Client: The target is a bacterial WYL domain-containing protein: MLVPAEIFKAVLEGLLNQKSISITYHSPENEEESHREIDPYHLFNYRGTWHLIAYCHMRKGIRDFSLGRITEVKTLNEDFKKLKDFDKRDYFNSSFGIYKGQHLKNVTLRFSPVKPRWIKGQVWHKDQKAKTLRDGSLEISFPVSDFTEIKMEVLRHGDAVEVIKPKALRDLIREEAENILITY

The starting antibody Fv, numbered sequentially along each chain, is: VH: EVQLLESGGGVVQPGGSLRLSCAASGFSVDSINMNWVRQAPGRGLEWVSAIDPFIDTTYYADSVKGRFTISRDNSKNTLYLQMNSLRAEDTAVYYCAKEGYFRSGGTLVTAIAYWGQGTLVTVSS VL: DIVMTQSPLSLPVTPGEPASISCRSSQSLLDDDGLTFLDWYLQKPGQSPQLLIYLVSNRVSGVPDRFSGSGSGTDFTLKISRVEAEDVGVYYCMQSYDFPYTFGQGTRLEIK

Here is the predicted structure of the unmutated complex.
């Protein structure tokens, strides 16, 4: 399921401003609703799904929240101190089981000036590189093993993101957009 | 590779003090919860203390609260347990333990996953 | 404090036969995510404890599939479908639902 822009924006604001947020969450284990106070640490996309790594005060520990399962977000008036030695590699290696040694293709995305602050805190890949252009646009580059997941993620952002390279991915996005237009 | 090496154990009289150290390698002691767990000779495991670096909070078993202090030194990558007012019942092997990340379905959790070899504390008059 | 009670405390087993260890908590270990915070540890003779199973039923990588965990709420079971000589040691259940964390008394599994 796509993540509503309101949800994504509120989560990102909490992440960038280091503010606690309250979320209403549908657990994947029992599909029941719960309410949590969480401290956002990292926002990343894996295989087309947005994940928020956050410290959960209810459970007194780090949890992974799928943004598609968040139905409400409220920014709280509480700052938190982000742990500077948080080891993303320990989490990443144990959580996703990503196969190493696949051939990688470099992707460069450009985000419109309206969105660059909220994207800057995302981890798309451990080797990603980001730069802010003079017009306020944000470019993020990273390797992928294939285009399936990144194509879906680019399409979720609509016209707020452009694939700069590679051409093969630009062509896939164009083809999908043309097919969508034909449907309407 | 995660490694944990405890030291500082020994023989001490009742009422005495001792500081245990746990030298960590392959990860930062400040990156995830760390625990002390003890085992009296011939007895079962007893959780002693934890430090949560995310909210800078410590927890203790009732049997040691007020007498033991867990702490860390990030520059030395070392976890400590300061033990004061020691009693005979504190005689045990003390293990340093690191939590690890695990997934159950769509949810990430932690559990105590890596253990040192332990250091013996003997409280004897 | 949550009290964890294991039975039996001593479990002699003939090699190749099944073993079953019970663990009961004084309160539910189920949280509102639908997760149950019950872990199983094995301490082999002369060794440090090792995590076998987390969250009731999830085997740690490298743990043989003859080990299985089950249960809900307050009642939990660890089963070994065919005991091997290398399985000897003391088995502990532990709750990580709430501080202070607490262990069961341990079940000593022996070859008879």
């Amino acid at each position: 399921m796509l993540v509503p822009a309101e949800i994504f924006k509120a989560v990102l604001e909490g992440l960038l401003n280091q503010k606690s947020i309250s979320i209403t969450y549908h657990s994947p284990e029992n599909e029941e609703e719960s309410h949590r106070e969480i401290d956002p640490y990292h926002l990343f996309n894996y295989r087309g799904t947005w994940h928020l790594i956050a410290y959960c005060h209810m459970r007194k520990g780090i949890r992974d929240f799928s943004l598609g399962r968040i139905t409400e977000v409220k920014t709280l008036n509480e700052d938190f101190k982000k742990l500077k030695d948080f080891d993303k590699r320990d989490y990443f290696n144990s959580s996703f089981g990503i196969y190493k040694g696949q051939h990688l293709k470099n992707v460069t995305l450009r985000f419109s000036p309206v969105k660059p602050r909220w994207i800057k805190g995302q981890v798309w890949h451990k080797d990603q590189k980001a730069k802010t252009l003079r017009d306020g646009s944000l470019e993020i580059s990273f390797p992928v093993s294939d285009f399936t997941e990144i194509k879906m993620e680019v399409l979720r952002h609509g016209d707020a993101v452009e694939v700069i390279k590679p051409k093969a991915l630009r062509d896939l996005i164009r083809e999908e957009a043309e097919n969508i237009l034909i449907t309407y | 590779e995660v490694q944990l090496l405890e030291s500082g154990g020994g023989v001490v009289q009742p009422g005495g003090s001792l500081r245990l150290s746990c030298a960590a390698s392959g990860f930062s002691v400040d990156s995830i919860n760390m625990n002390w767990v003890r085992q009296a000779p011939g007895r079962g495991l007893e959780w002693v203390s934890a430090i949560d670096p995310f909210i800078d909070t410590t927890y203790y078993a009732d049997s040691v609260k007020g007498r033991f202090t867990i702490s860390r030194d990030n520059s030395k990558n070392t976890l400590y347990l300061q033990m004061n007012s020691l009693r005979a019942e504190d005689t045990a092997v003390y293990y340093c333990a690191k939590e690890g990340y695990f997934r159950s379905g769509g949810t990430l959790v932690t559990a105590i996953a890596y253990w040192g070899q332990g250091t013996l504390v003997t409280v004897s008059s | 404090d949550i009290v964890m009670t294991q039975s039996p405390l001593s479990l002699p087993v003939t090699p190749g036969e099944p073993a079953s260890i019970s663990c009961r908590s004084s309160q539910s270990l189920l949280d509102d995510d639908g997760l149950t915070f019950l872990d199983w540890y094995l301490q082999k003779p002369g060794q440090s404890p090792q995590l076998l199973i987390y969250l009731v039923s999830n085997r740690v990588s490298g743990v043989p599939d003859r080990f299985s965990g089950s249960g809900s709420g307050t009642d939990f079971t660890l089963k070994i479908s065919r005991v091997e000589a290398e399985d000897v040691g003391v088995y502990y259940c532990m709750q990580s639902y709430d501080f202070p964390y607490t262990f069961g008394q341990g079940t000593r599994l022996e070859i008879k």

Consultant: All structures and binding effects discussed here are computed predictions, not measurements.

Client: The first round tries VH D52N and VL D33K. VH D52 hydrogen-bonds to target Y55, while VL D33 forms a salt bridge with target R36 and a backbone hydrogen bond with target S27. Which way does binding move?

Consultant: Predicted binding deteriorates, and no reliable pose emerges. Lysine beside target R36 may turn attraction into repulsion, though either replacement could be responsible. The starting design remains our template, the best so far.

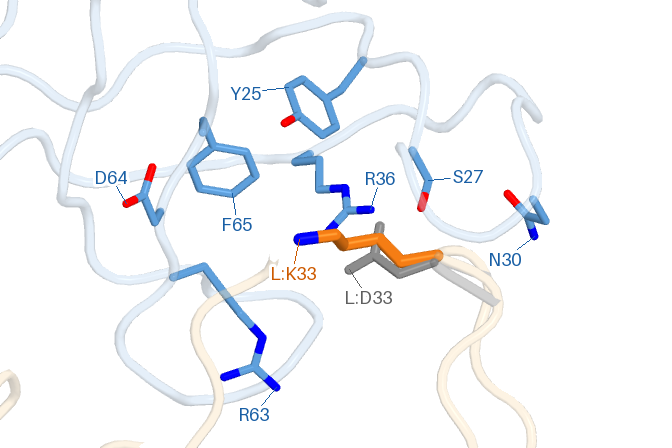
VL D33K overlaid on the template's pose near target S27 and R36, with the old side chain gray, the new orange and the target blue. These views use one predicted model apiece and draw its polar contacts as dashes; the text follows the consensus of the predictions, so the two can differ.

Client: Take VH D52E with VL L35Y and F37H. The old residues contact target Y55, E29 and R59, respectively. Up, down or flat?

Consultant: Sharply down in the prediction, with the pose uncertain. Glutamate keeps the charge, but its extra length may spoil the hydrogen bond to target Y55.

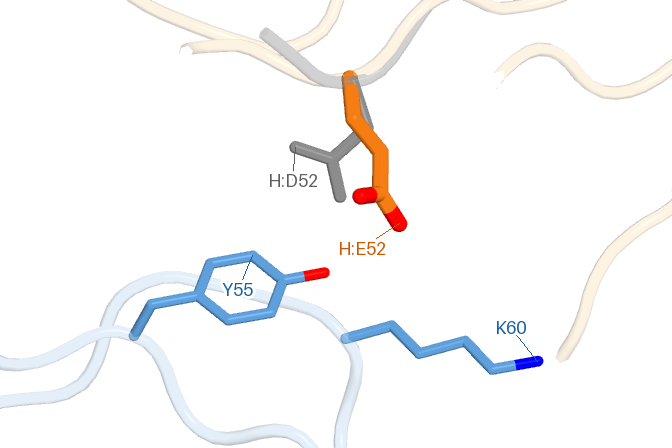
VH D52E overlaid on the template's pose near target Y55 and K60.

Client: VH T107 grazes target P28, E29 and R63, and VL S96 grazes target R59. Is VH T107V with VL S96I beneficial, detrimental or neutral?

Consultant: Neutral, as modelled, so the template stays. The valine finds no stable partner, the isoleucine only brushes target R59, and VH V109 loses target R63. The added hydrophobic groups apparently find little to bury.

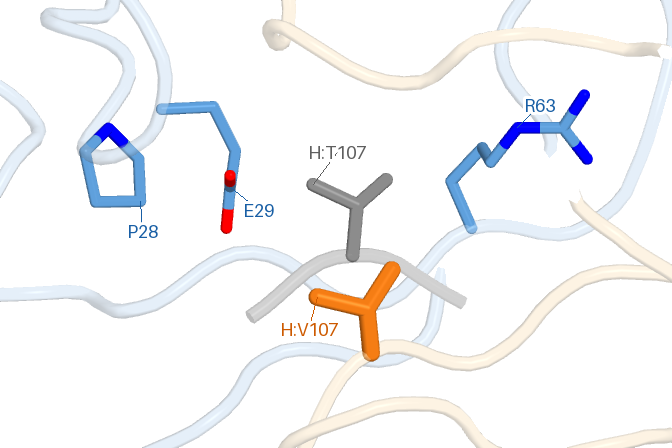
VH T107V near target P28, E29 and R63.

Client: Now VH T107V joins VH L108F and VL D98K. VH L108 rests against target D64 and Y91, and VL D98 skims target K60. What direction does binding take?

Consultant: It is predicted to deteriorate greatly, with no dependable pose. The valine was tolerated in the previous pairing, so I suspect crowding by phenylalanine or repulsion between the new lysine and target K60.

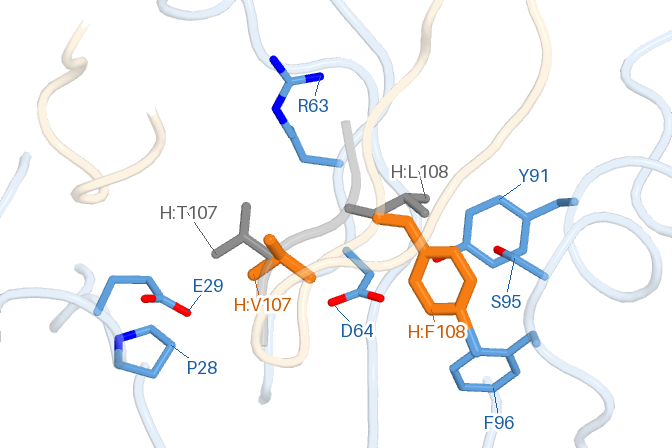
VH L108F and T107V with target R63, D64, Y91 and F96.

Client: What about VH G105K and T107W with VL F99Q? VH G105 has no regular partner, VH T107 makes only glancing contacts, and VL F99 lies against target K60.

Consultant: Predicted binding goes down, and the pose is unresolved. Larger residues may crowd CDR-H3, and glutamine gives up a ring suited to the hydrocarbon stem of target K60.

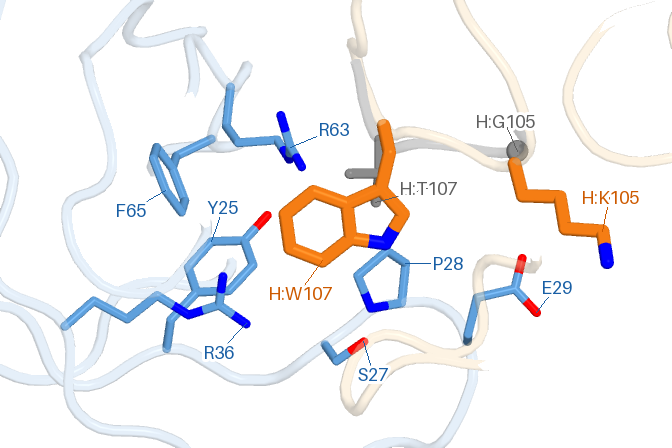
VH T107W and G105K near target P28, E29 and R63.

Client: Next come VH D30Y, F54T and G106L with VL D32Q. VH F54 nestles among target Y41, Y55, I62, L83 and F86. VH D30 sits by the like-charged target D85, VH G106 brushes target D64, and VL D32 meets target M58. Your label?

Consultant: Strongly detrimental in the model, with no trustworthy pose. Threonine probably cannot fill the hydrophobic pocket, which could outweigh any relief of charge repulsion.

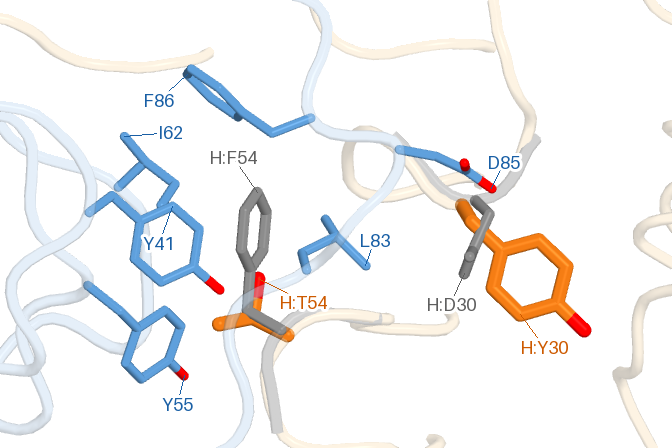
VH F54T and D30Y with target Y41, Y55, I62, L83, D85 and F86.

Client: VL G34 lightly touches target E29 and N30, and VL F37 leans on target R59. How does binding respond to VL G34K and F37R?

Consultant: It is expected to deteriorate, and placement is uncertain. Lysine might suit target E29, but the arginine puts positive charge next to target R59.

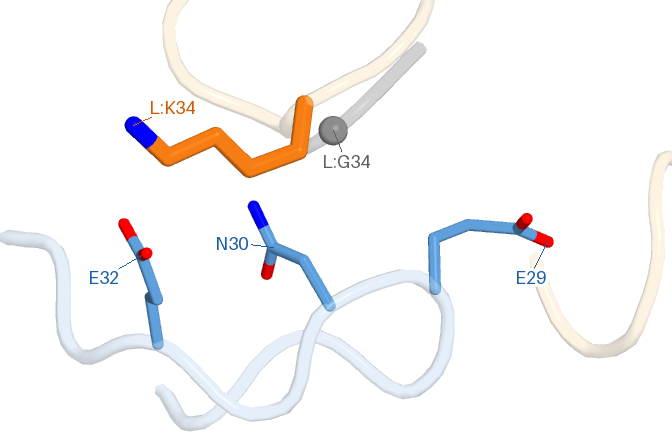
VL G34K overlaid on the template's pose near target E29, N30 and E32.

Client: Consider VH D30W, P53I and S104N with VL D33N. The old residues touch target D85, L83, E29 (faintly) and the S27/R36 pair, respectively. Up, down or flat?

Consultant: Far down, by prediction, without a credible pose. Asparagine cannot keep the salt bridge, and losing proline may reshape the loop carrying VH F54. Neither effect is isolated.

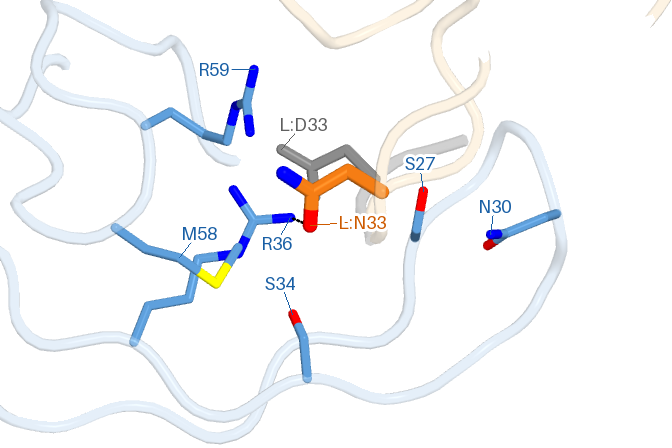
VL D33N near target S27, R36 and R59.

Client: How would you class VH S28T with Y101F? The serine contacts target D85, and the tyrosine contacts target I62, D90 and Y91.

Consultant: Neutral in the prediction, so neither is kept. Threonine only grazes target D85, phenylalanine trades target Y91 for F86, and VH K98 loses its salt bridge to target D90. Gains and losses may cancel.

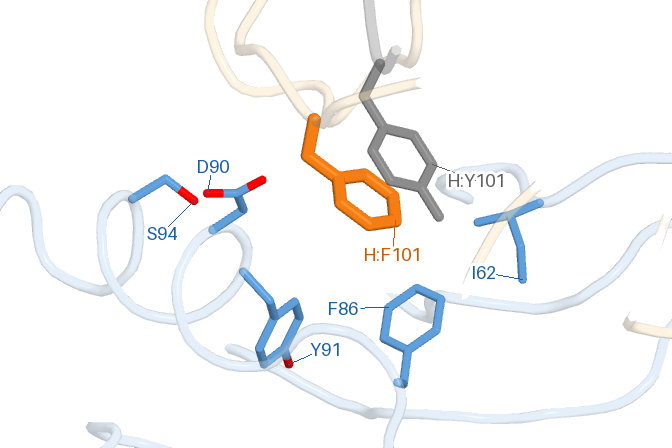
VH Y101F among target I62, F86, D90 and Y91.

Client: VH I55 rests on target Y55, and VL L35 on target E29. Which direction for VH I55N with VL L35H?

Consultant: Steeply downward, as computed, with no settled pose. Both become more polar, and asparagine probably covers the ring of target Y55 poorly.

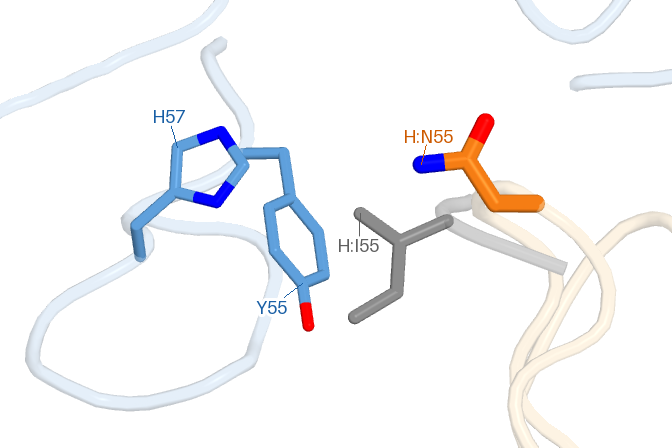
VH I55N overlaid on the template's pose near target Y55 and H57.

Client: Try VH S28R with VL F37Y, where the old residues meet target D85 and R59, respectively. Up, down or flat?

Consultant: Up, the model predicts, and this becomes the template. Arginine stays against target D85, while tyrosine keeps target R59 and hydrogen-bonds to target R63. VH N33 and Y59 engage target K60, and VL D31 takes over the target R36 salt bridge from VL D33, though some other contacts lapse. The added hydroxyl plausibly helps, but the arginine could share the credit.

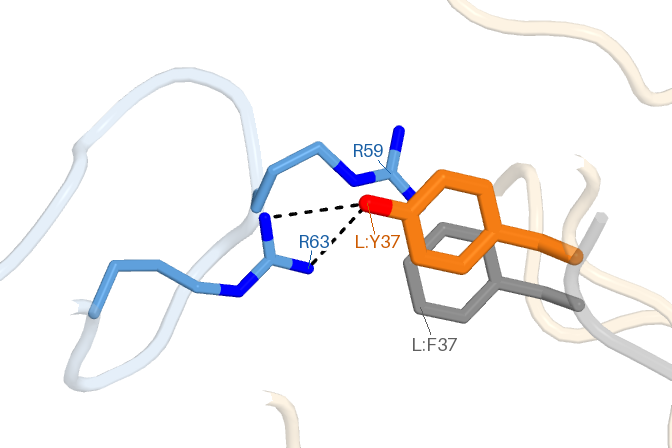
VL F37Y with target R59 and R63.

Client: Now VH S31D and R103F with VL D32G. VH S31 skims target L83 and D85 to D87. VH R103 forms a salt bridge with target D64 and touches target F96, while VL D32 contacts target S34. Your label?

Consultant: Beneficial, as predicted, and all three enter the template. The pose shifts: phenylalanine lies against target Y46 and F96, aspartate approaches target R89, and glycine makes only light contacts. VH T107 gains target D64, and VH R28 and D30 leave target D85. Aromatic packing and less acid-to-acid repulsion may outweigh the lost salt bridge.

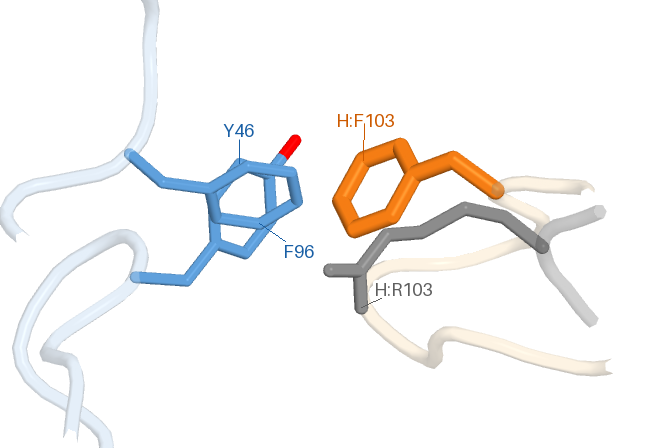
VH R103F with target Y46 and F96, the earlier binder overlaid on the new pose.

Client: VH N33 hydrogen-bonds to the backbone of target K60, VL F99 rests on that lysine, and VL G32 skims target S34 and its neighbors. Which way for VH N33A with VL G32E and F99Y?

Consultant: Predicted binding deteriorates markedly. Alanine loses the hydrogen bond, tyrosine keeps target K60, and glutamate only brushes its surroundings. The pose shifts, separating VH T107 from target D64 and VH T110 from target R63. Those combined losses may explain it.

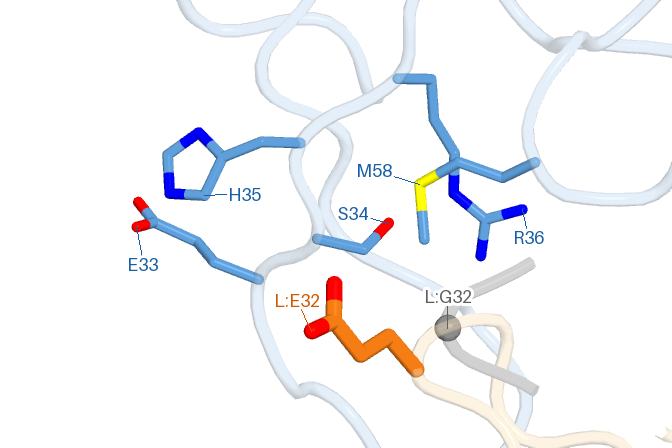
VL G32E near target S34, H35, R36 and M58.

Client: Take VH Y101F and T110Q with VL Y37N and Y97V. VH Y101 contacts target I62 and Y91, VH T110 and VL Y37 hydrogen-bond to target R63, and both VL tyrosines lie against target R59. Up, down or flat?

Consultant: Far down in the model. In a shifted pose, phenylalanine meets target I62 and F92, and glutamine bonds to the target I62 backbone. Asparagine and valine scarcely reach target R59, and both hydrogen bonds to target R63 vanish. Loosening around these arginines probably outweighs the gains elsewhere.

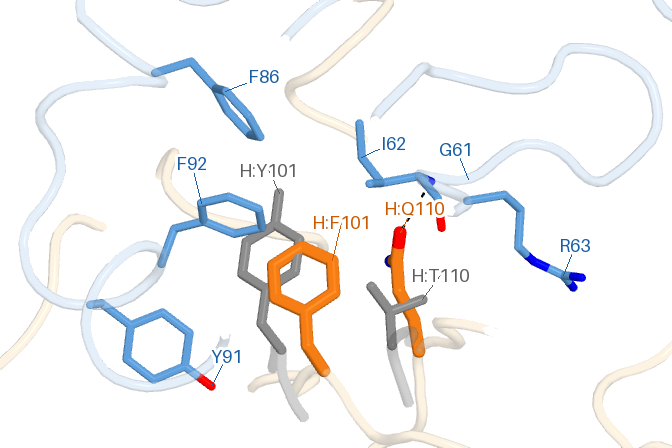
VH Y101F and T110Q near target I62, R63, Y91 and F92.

Client: What label fits VH Y101P and F103L with VL D31W? The VH rings contact target I62/Y91 and Y46/F96, respectively, and VL D31 forms salt bridges with target R36 and R59.

Consultant: Strongly detrimental, by prediction, with no convincing pose. Removing the aromatic rings and the bridging acid likely weakens separate parts of the interface at once.

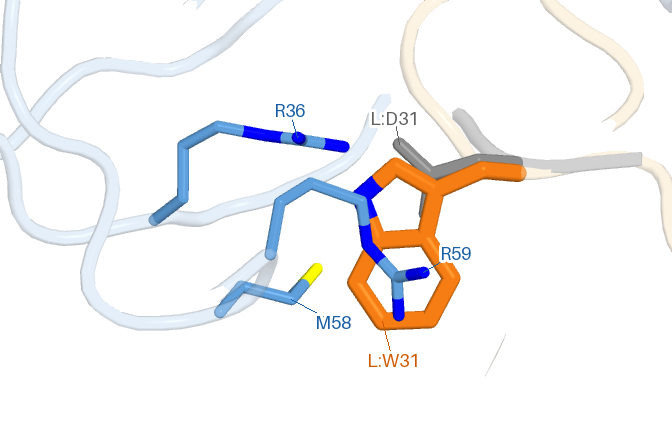
VL D31W overlaid on the template's pose near target R36, M58 and R59.

Client: Next, VH Y101F with VL S96N, Y97L and P100D. VH Y101 still meets target I62 and Y91. VL S96 grazes target R59, VL Y97 holds it through packing and a backbone hydrogen bond, and VL P100 has no regular partner. Which direction?

Consultant: Predicted binding improves, and the template takes all four. Phenylalanine adds target F86, leucine stays against target R59 without the hydrogen bond, asparagine brushes target R63, and aspartate remains unengaged. VH F103, G106 and L108 gain target F44, H51 and Y91, respectively, although the hydrogen bonds from VH N33 and T110 go. CDR-H3 may seat better, but VH Y101F has accompanied mixed outcomes and cannot take sole credit.

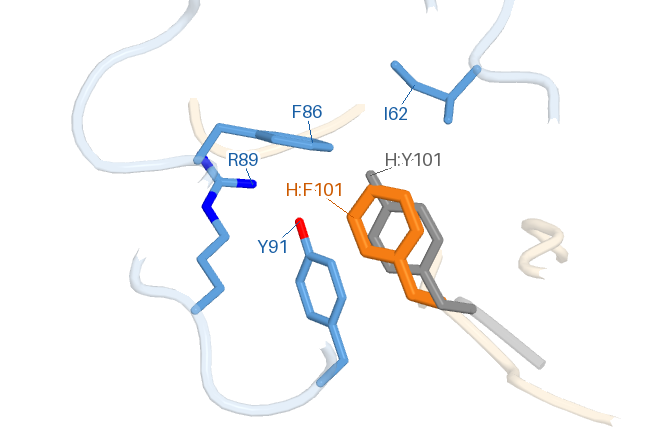
VH Y101F with target I62, F86, R89 and Y91.

Client: And VH T107R with VL G32L, Y37H and L97A? The old residues touch target D64, the S34 region (lightly), R63 and R59, respectively. Up, down or flat?

Consultant: Sharply down, as computed, with the pose in doubt. Arginine and leucine may crowd their sites, while histidine and alanine may fall short of the target arginines.

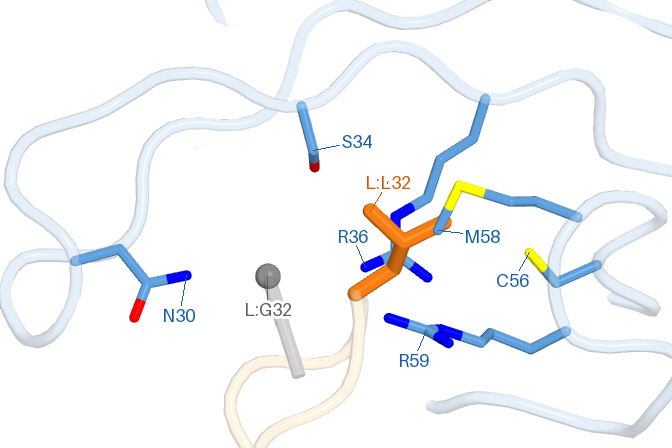
VL G32L overlaid on the template's pose near target S34, R36 and M58.

Client: Which design is best overall?

Consultant: The template from round sixteen, predicted to bind far better than the start, with a confidently modelled interface. It carries VH S28R, S31D, Y101F and R103F, plus VL D32G, F37Y, S96N, Y97L and P100D: VH: EVQLLESGGGVVQPGGSLRLSCAASGFRVDDINMNWVRQAPGRGLEWVSAIDPFIDTTYYADSVKGRFTISRDNSKNTLYLQMNSLRAEDTAVYYCAKEGFFFSGGTLVTAIAYWGQGTLVTVSS VL: DIVMTQSPLSLPVTPGEPASISCRSSQSLLDGDGLTYLDWYLQKPGQSPQLLIYLVSNRVSGVPDRFSGSGSGTDFTLKISRVEAEDVGVYYCMQNLDFDYTFGQGTRLEIK

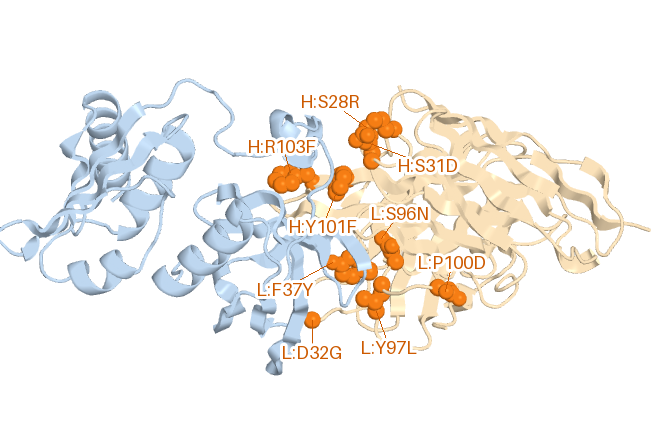
The final complex, target pale blue and binder pale orange, with side chains that differ from the start as orange spheres.

Client: What does this target want from a binder?

Consultant: The predictions favor hydrophobic VH side chains on its aromatic surfaces. VH F54 fills the pocket around target Y41, I62 and F86, while VH D52 and I55 hold target Y55. VH F101, F103 and L108 cover the patch including target F44, Y46, Y91 and F96.

For the basic residues, they favor acids and snug packing. VL D31, D33 and D98 pair with target R36, R59 and R63, and VH D31 with target R89. VL Y37 hydrogen-bonds to target R63, VL L97 rests on target R59, and VH Y59 and VL F99 lie against target K60.

They disfavor positive VL charges near that basic cluster, small or polar substitutes at VH F54 and I55, shorter side chains at VL Y37, and extra bulk at VH G105 to L108 or VL G32. Since every round combines replacements, each single-position preference remains an inference.